Side-chain edits in a minibinder against a YkgJ family cysteine cluster protein

The surface covered by the binder is a patchwork of strands, loops and helices on a YkgJ family cysteine cluster protein from Geobacteraceae. The starting minibinder, 72 residues long, lay across it with two helices. All structures and effects on binding were computed, and none was measured.

Target sequence: MRNSAMPNTPSITNNEDFSLCRACGGECCRTRPGIEAPARFLAAANPAEELARLLASGLWVLDRHYGVPYDPGKGETGDPDRIILYPRPATRRERAEGTLLVVPGAGECVLLGDEGCTLPFAERPRACQALEPASDFACTAAWTRFDAAREWRHHQDTVEGALALLDSRQ

Starting binder sequence: RRRRKRRKLAKKIEILKIAESDLEVIRERIGSGDPDPSQLKELRDVESNMVEWAALMKEYIEKLEKELEEEQ

The predicted pose of the binder on its target:
């Protein structure tokens, strides 16, 4: 059986526990905004234009991931010279600073409201949709920044295109 | 061939400089007292990842420098 050729098809199920998340008030949003996946932009007619639109809002930034995900213990080799850029909502500090290309970090998401995330679940970044709720508010990250880097390494042309579009609007 | 390796080496050195500058910023945030415990845990996780990556990058830079030296 050769099912290993199946495309990457993560199934995103709405795991939000409204009682738990309402009681938490958005601890995940207070810690770090979640990274969005390429699939959101690839669904648009022009992915670079869609990403540029998001970044132009002032509520989204490009975060940095250093290197290409690899596992030397599994005999993987590579050239880890890449900085992978991927989009996520800004932290409140980043929004206040007006910085588009940010230093990796942590902080409160600009999309956090009084009762947690202001976005409907279906509109949340992939990383946020992939969180598994926990009663201690230490939700499990099923889709990590390494997963994001593994996907976004193949779409840096989209990121560069979005940056070029933003540059030309000035 | 030698020109391509020189560009590769220069790129790795540049990326390492950027990462070291970012690491300084992250460490300043860790030491500032502003982050809450969850944010601090995330910052330390990012810091640890970057330190490990930087060590691997330095190793690759050394390998490239030796290869260029041997291909003179």
């Amino acid at each position: 059986m050769r099912n290993s050729a199946m495309p990457n098809t993560p199934s995103i199920t709405n795991n939000e526990d409204f009682s738990l998340c309402r009681a938490c008030g958005g601890e995940c949003c207070r810690t770090r905004p979640g990274i969005e996946a390429p699939a959101r932009f690839l669904a648009a007619a022009n992915p670079a234009e869609e990403l540029a639109r998001l970044l132009a809002s002032g509520l989204w930034v490009l975060d940095r991931h250093y290197g290409v995900p690899y596992d030397p213990g599994k005999g993987e080799t590579g050239d880890p010279d890449r900085i992978i850029l991927y989009p996520r909502p800004a932290t409140r500090r980043e929004r206040a600073e007006g910085t588009l290309l940010v230093v990796p970090g942590a902080g409160e998401c600009v999309l956090l409201g009084d009762e947690g995330c202001t976005l409907p679940f279906a509109e949340r970044p992939r990383a946020c949709q992939a969180l598994e709720p926990a009663s201690d508010f230490a939700c499990t990250a099923a889709w990590t920044r390494f997963d994001a880097a593994r996907e976004w390494r193949h779409h840096q042309d989209t990121v560069e295109g979005a940056l070029a579009l933003l540059d030309s609007r000035q | 061939r030698r020109r391509r390796k020189r560009r590769k080496l220069a790129k790795k050195i540049e990326i390492l400089k950027i990462a070291e500058s970012d690491l300084e910023v992250i460490r300043e945030r860790i030491g500032s007292g502003d982050p809450d415990p969850s944010q601090l845990k995330e910052l330390r996780d990012v810091e640890s990842n970057m330190v490990e990556w930087a060590a691997l990058m330095k190793e690759y830079i050394e390998k490239l420098e030796k290869e260029l030296e041997e291909e003179q």

Each step edited the template, meaning the best design so far. Edited residues always belong to the binder, and the partners they touch belong to the target.

1. Leu43, which lay against the Gly105–Ala106 loop, was changed to Phe, and Met50, against Tyr66, to Arg. Our calculations indicated that these second-helix edits strongly disfavored complex formation, and they were dropped. No reliable pose emerged. The ring may have crowded the loop, or the charge may have suited a nonpolar contact poorly.

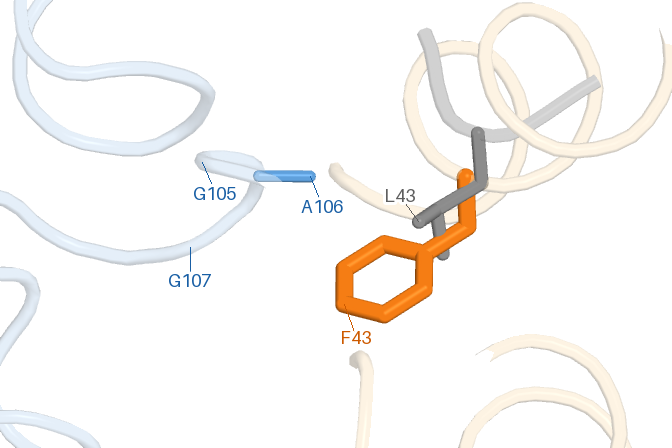
Leu43 to Phe beside target Gly105, Ala106 and Gly107, with the old side chain gray, the new one orange and target residues blue. Dashes in these pictures mark polar contacts in a single prediction; the discussion ignores those that don't recur across predictions.

2. Ala19, touching Tyr66 from the first helix, became Glu, while Asp45, paired with Arg145 from the second, became Leu. This sequence was predicted to bind much more loosely and was discarded. Its placement was uncertain; a charge forced against the tyrosine or the lost salt bridge could have been responsible.

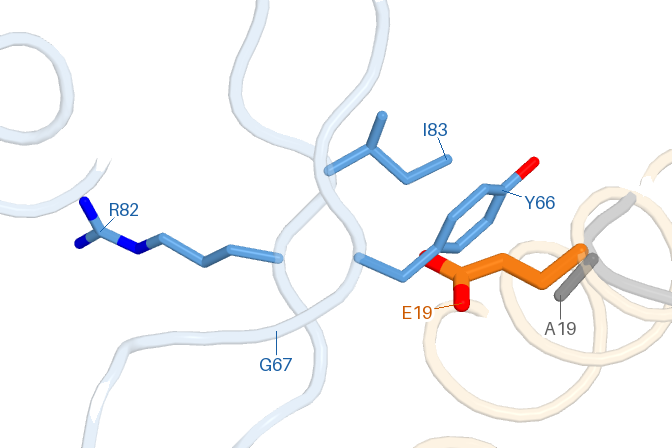
Ala19 to Glu, overlaid on the template's pose, with target Tyr66, Gly67, Arg82 and Ile83.

3. In the first helix, Ile18 to Leu altered a contact with Tyr66 and Ile83, and Val25 to Glu one with Val103. For predicted binding, the pair was beneficial, and it entered the template. Leu18 now rested on Arg64 and Tyr66, Glu25 still met Val103, and binder Ile15 reached Tyr66. A better fit along the strands or added negative charge near target arginines may have helped.

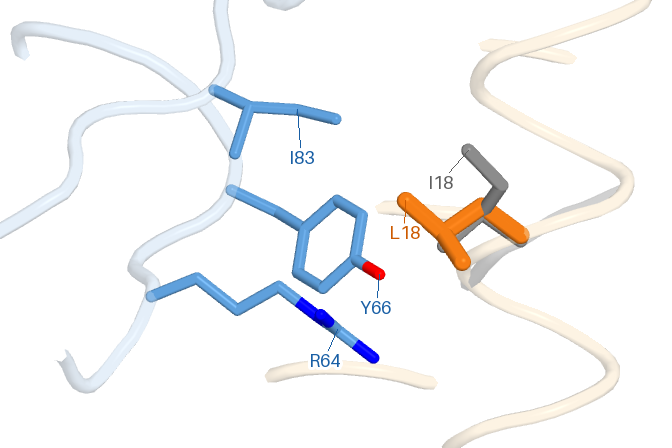
Ile18 to Leu among target Arg64, Tyr66 and Ile83.

4. Asp22 to Ser replaced a residue that paired with Arg64, hydrogen-bonded to Tyr66 and touched Val103 and Pro104. Gln39 to Met replaced one bonded to the Arg30 backbone, beside Thr31 and Gly107. The variant lost much of its predicted affinity and was set aside. It had no dependable pose, plausibly because serine cannot form the salt bridge and methionine lacks the amide.

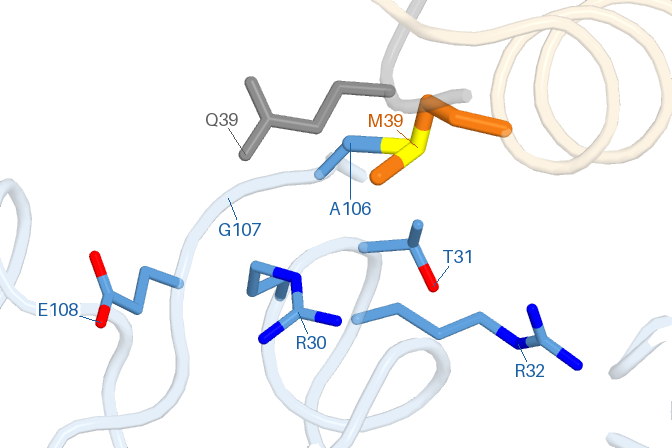
Gln39 to Met near target Arg30, Thr31, Ala106 and Gly107.

5. Arg29, lying against the like-charged Arg93, was changed to Tyr, and Asp45, the partner of Arg145, to His. Calculations indicated that complex formation was strongly disfavored, so the template stood. The binder could not be placed with confidence. Removal of Asp45, shared with step 2, was a possible cause, though the tyrosine could not be excluded.

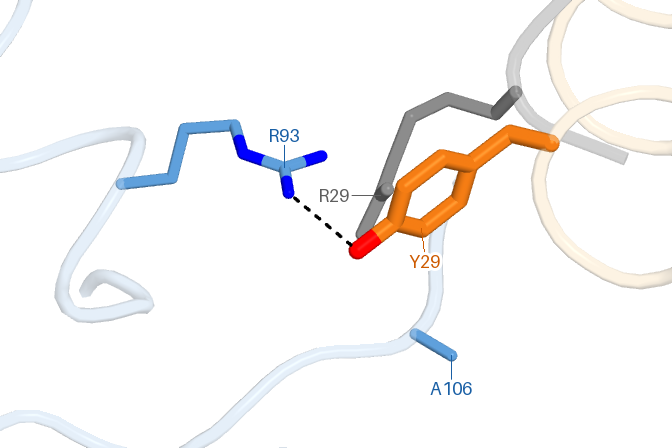
Arg29 to Tyr beside target Arg93 and Ala106.

6. Arg29, next to Arg93, became Glu, and Glu52, touching Pro72, became Asn. The sequence bound with essentially unchanged tightness in the model and was not adopted. Glu29 formed a salt bridge with Arg93, while Asn52 had no persistent partner. The changes may have cancelled, or the bridge may have been worth little in competition with water.

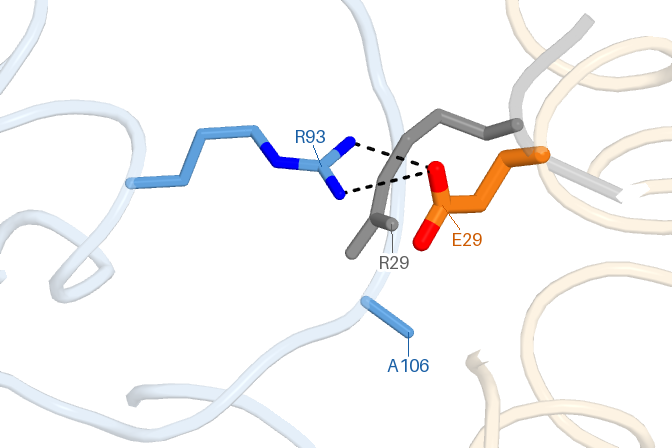
Arg29 to Glu beside target Arg93 and Ala106.

7. Glu25 to Asp and Ile26 to Phe changed neighboring contacts with Val103. For computed binding, the edits were very harmful, and neither was kept. No trustworthy complex resulted. Aspartate is shorter and less favorable in a helix, and phenylalanine may have been too large for this spot.

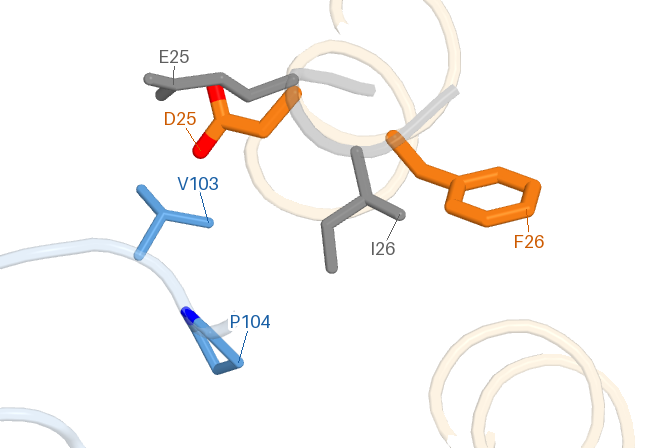
Glu25 to Asp and Ile26 to Phe, overlaid on the template's pose, with target Val103 and Pro104.

8. Lys8, which had no lasting contact in the template, became Leu, and Tyr60, resting on Pro80, became Phe. The variant roughly kept its predicted affinity, leaving the template in place. Neither new residue engaged the target steadily, suggesting that both positions were peripheral.

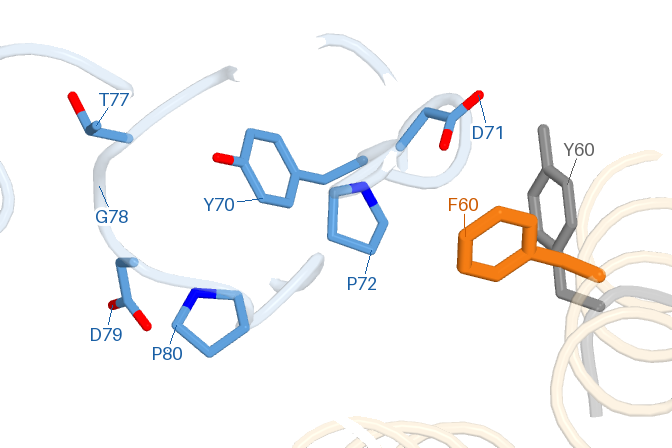
Tyr60 to Phe near target Tyr70, Pro72, Asp79 and Pro80.

9. Lys12, salt-bridged to Asp79 and Asp81, was changed to Glu, and Glu42, salt-bridged to Arg32 and touching Ala106, to Asn. Our calculations indicated that this strongly disfavored the complex, and both edits were dropped. Glu12 found Arg82, and Asn42 hydrogen-bonded to Arg32 and the Gly105 backbone, but binder Asp45 lost Arg145. The new bonds apparently could not offset placing an acid by an acidic loop and removing one from a basic patch.

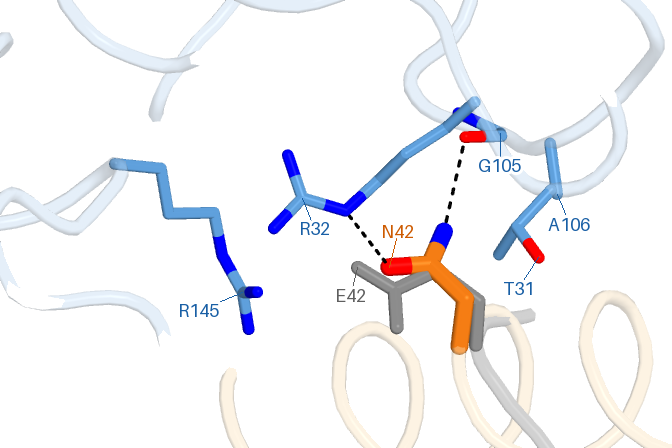
Glu42 to Asn among target Thr31, Arg32, Gly105, Ala106 and Arg145.

10. Lys12 to Tyr replaced the partner of Asp79 and Asp81, and Trp53 to Phe a ring that touched Tyr66 and Pro80 and bonded to the latter's backbone. The sequence was predicted to bind about as tightly and was not retained. Tyr12 lay on Pro80 and Asp81, Phe53 spanned Tyr66 to Val68, and binder Lys11 bonded to the Asp81 backbone. These contacts probably compensated for the lost ones.

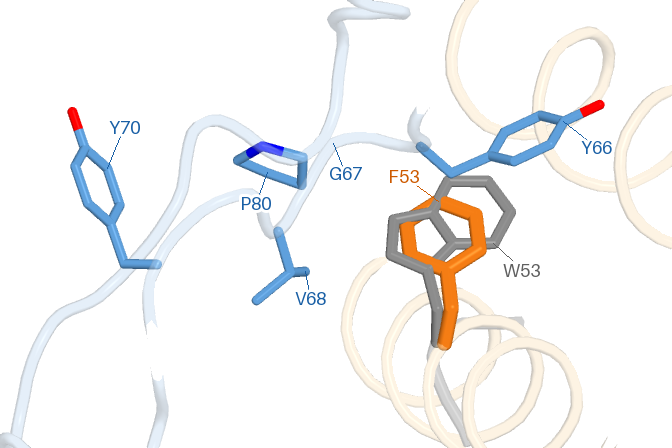
Trp53 to Phe with target Tyr66, Gly67, Val68 and Pro80.

11. Glu25, on Val103, became Arg, and Ser38, hydrogen-bonded to Glu27 and touching Thr31, became Val. For modelled binding, this was highly detrimental, and the template stood. Both kept their packing partners, but the bond to Glu27 disappeared, as did binder Asp45's bridge to Arg145. The missing hydroxyl or added positive charge near target Arg93 may explain the decline.

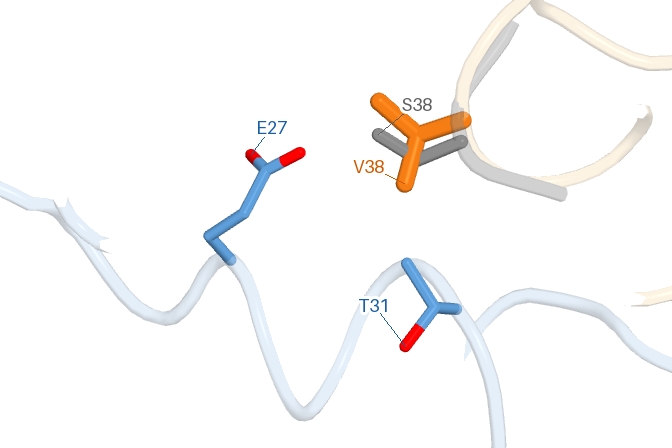
Ser38 to Val beside target Glu27 and Thr31.

12. Asp22, bonded to Arg64 and Tyr66, and Gln39, bonded to the Arg30 backbone, were both changed to Leu. The variant lost much of its computed affinity and was discarded. As in step 4, the pose was unresolved, suggesting that nonpolar bulk could not replace these polar bonds.

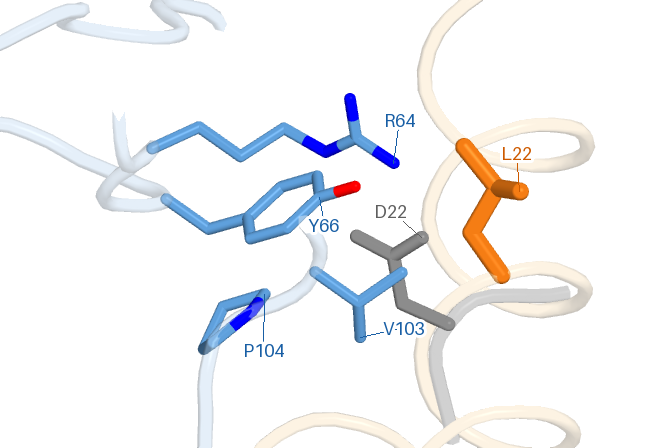
Asp22 to Leu, overlaid on the template's pose, with target Arg64, Tyr66, Val103 and Pro104.

13. Glu25, against Val103, reverted to Val, and Leu43, against Gly105 and Ala106, became Thr. Calculations indicated that the pair strongly disfavored association, so it was dropped. Val25 still met Val103, but Thr43 only grazed Ala106, and binder Ser38 lost Glu27 and Thr31. Threonine was probably too short, although the reversion may also have undone the gain of step 3.

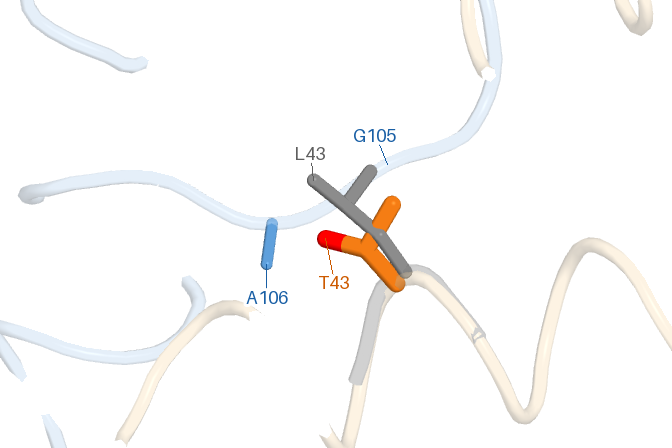
Leu43 to Thr beside target Gly105 and Ala106.

14. Met50, on Tyr66, and Met57, on Pro80 and Asp81, both became Ile. This sequence was predicted to bind more tightly and became the template. Ile50 kept Tyr66 and Ile57 kept Asp81. Binder Arg29 gained a bond to the Ala106 backbone, while Asp45 lost Arg145, so that bridge seemed dispensable here. The contacts did not clearly explain the gain, though isoleucine has less flexibility to lose on binding.

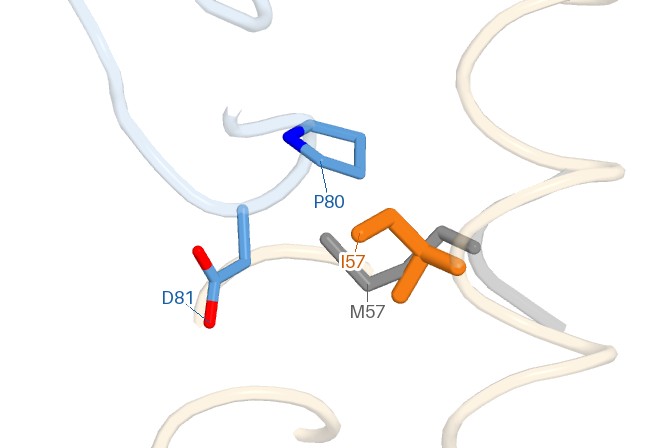
Met57 to Ile beside target Pro80 and Asp81.

15. Ile15, touching Tyr66 and Ile83, was changed to Asn, and Asp36, in the binder's loop near the like-charged Glu27, to Ser. The edits were beneficial for predicted binding and were carried forward. Asn15 retained Ile83, binder Trp53 also reached it, and Ser36 had no stable partner. Relief of charge repulsion was a plausible cause, though not separable from the repacking.

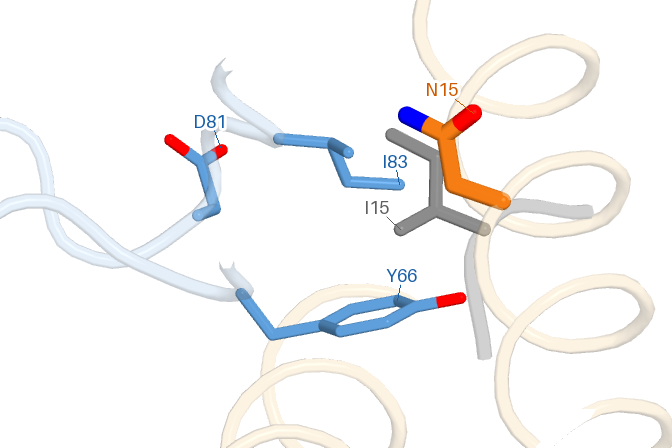
Ile15 to Asn with target Tyr66, Asp81 and Ile83.

16. Leu18, against Arg64, and Ile26, against Val103, both became Arg. The variant's expected affinity fell sharply, and the template was kept. No convincing pose was found. Arginine probably suited neither a positively charged neighbor nor a nonpolar one.

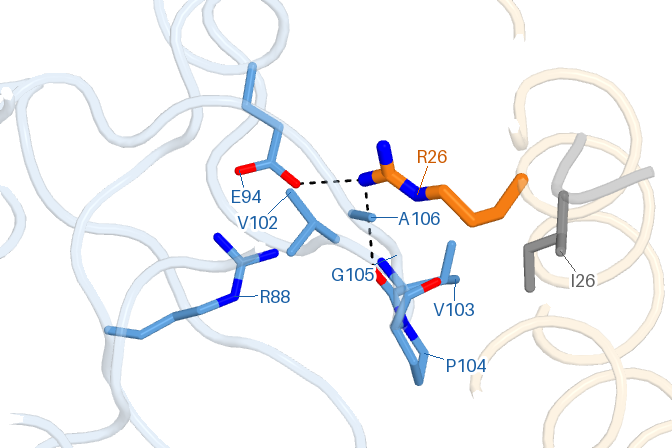
Ile26 to Arg near target Arg88, Glu94, Val103 and Pro104.

17. Gln39, bonded to the Arg30 backbone and touching Thr31 and Ala106, became Met, and Ile50, on Tyr66, became Val. Our calculations indicated that this disfavored complex formation, and it was not adopted. Met39 touched Ala106 and Gly107 without the hydrogen bond, and the smaller Val50 stayed on Tyr66; either could have been costly. The survival of a pose with Met39 hinted that Asp22 was the greater loss in step 4, although the templates differed.

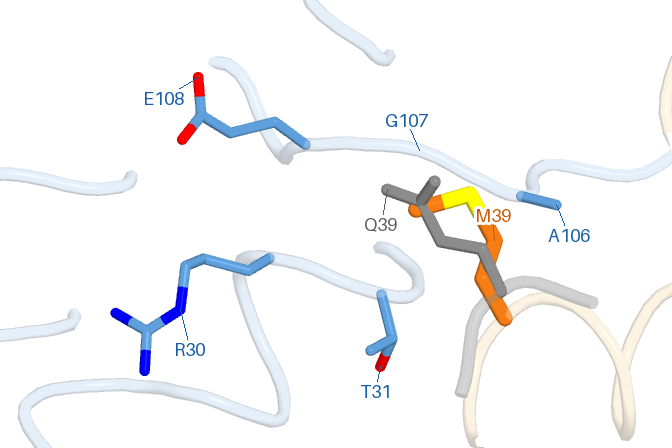
Gln39 to Met with target Arg30, Thr31, Ala106 and Gly107.

The best design came from step 15 and carried Asn15, Leu18, Glu25, Ser36, Ile50 and Ile57. It was predicted to bind far better than the start, through a confidently modelled interface in which Glu25 also paired with target Arg93.

Final binder sequence: RRRRKRRKLAKKIENLKLAESDLEEIRERIGSGDPSPSQLKELRDVESNIVEWAALIKEYIEKLEKELEEEQ

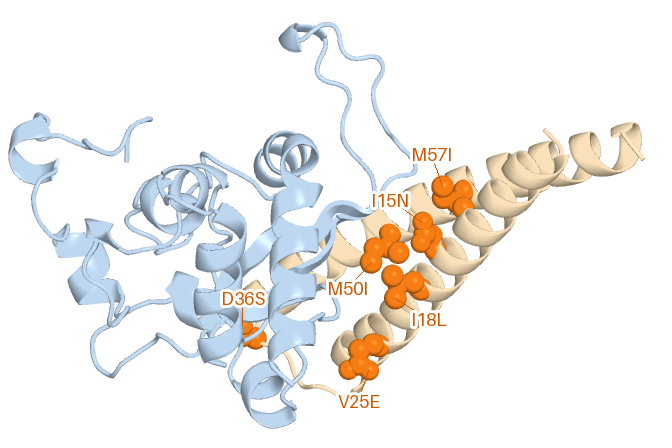
The final complex, with the target pale blue, the binder pale orange and side chains differing from the start as orange spheres.

Because edits came in pairs, preferences at single positions remain inferences. The predictions favored acids at binder positions 22, 25 and 42, facing target Arg64, Arg93 and Arg32, and hydrogen bonds from binder Ser38 and Gln39 to target Glu27 and the Arg30 backbone. Around target Tyr66 and Arg64, they favored binder Ala19, Leu18 and Ile50, with an aromatic ring at 53. The target's Val103–Ala106 loop suited medium-sized aliphatic residues at binder positions 26 and 43, and its Asp81 suited Ile57 and a lysine or tyrosine at 12. Binder positions 8 and 60 appeared tolerant. The predictions argued against aromatic bulk on the Val103–Ala106 loop, arginine at nonpolar contacts, acids at binder positions 12 and 36, and stripping the polar groups from binder Asp22 and Gln39.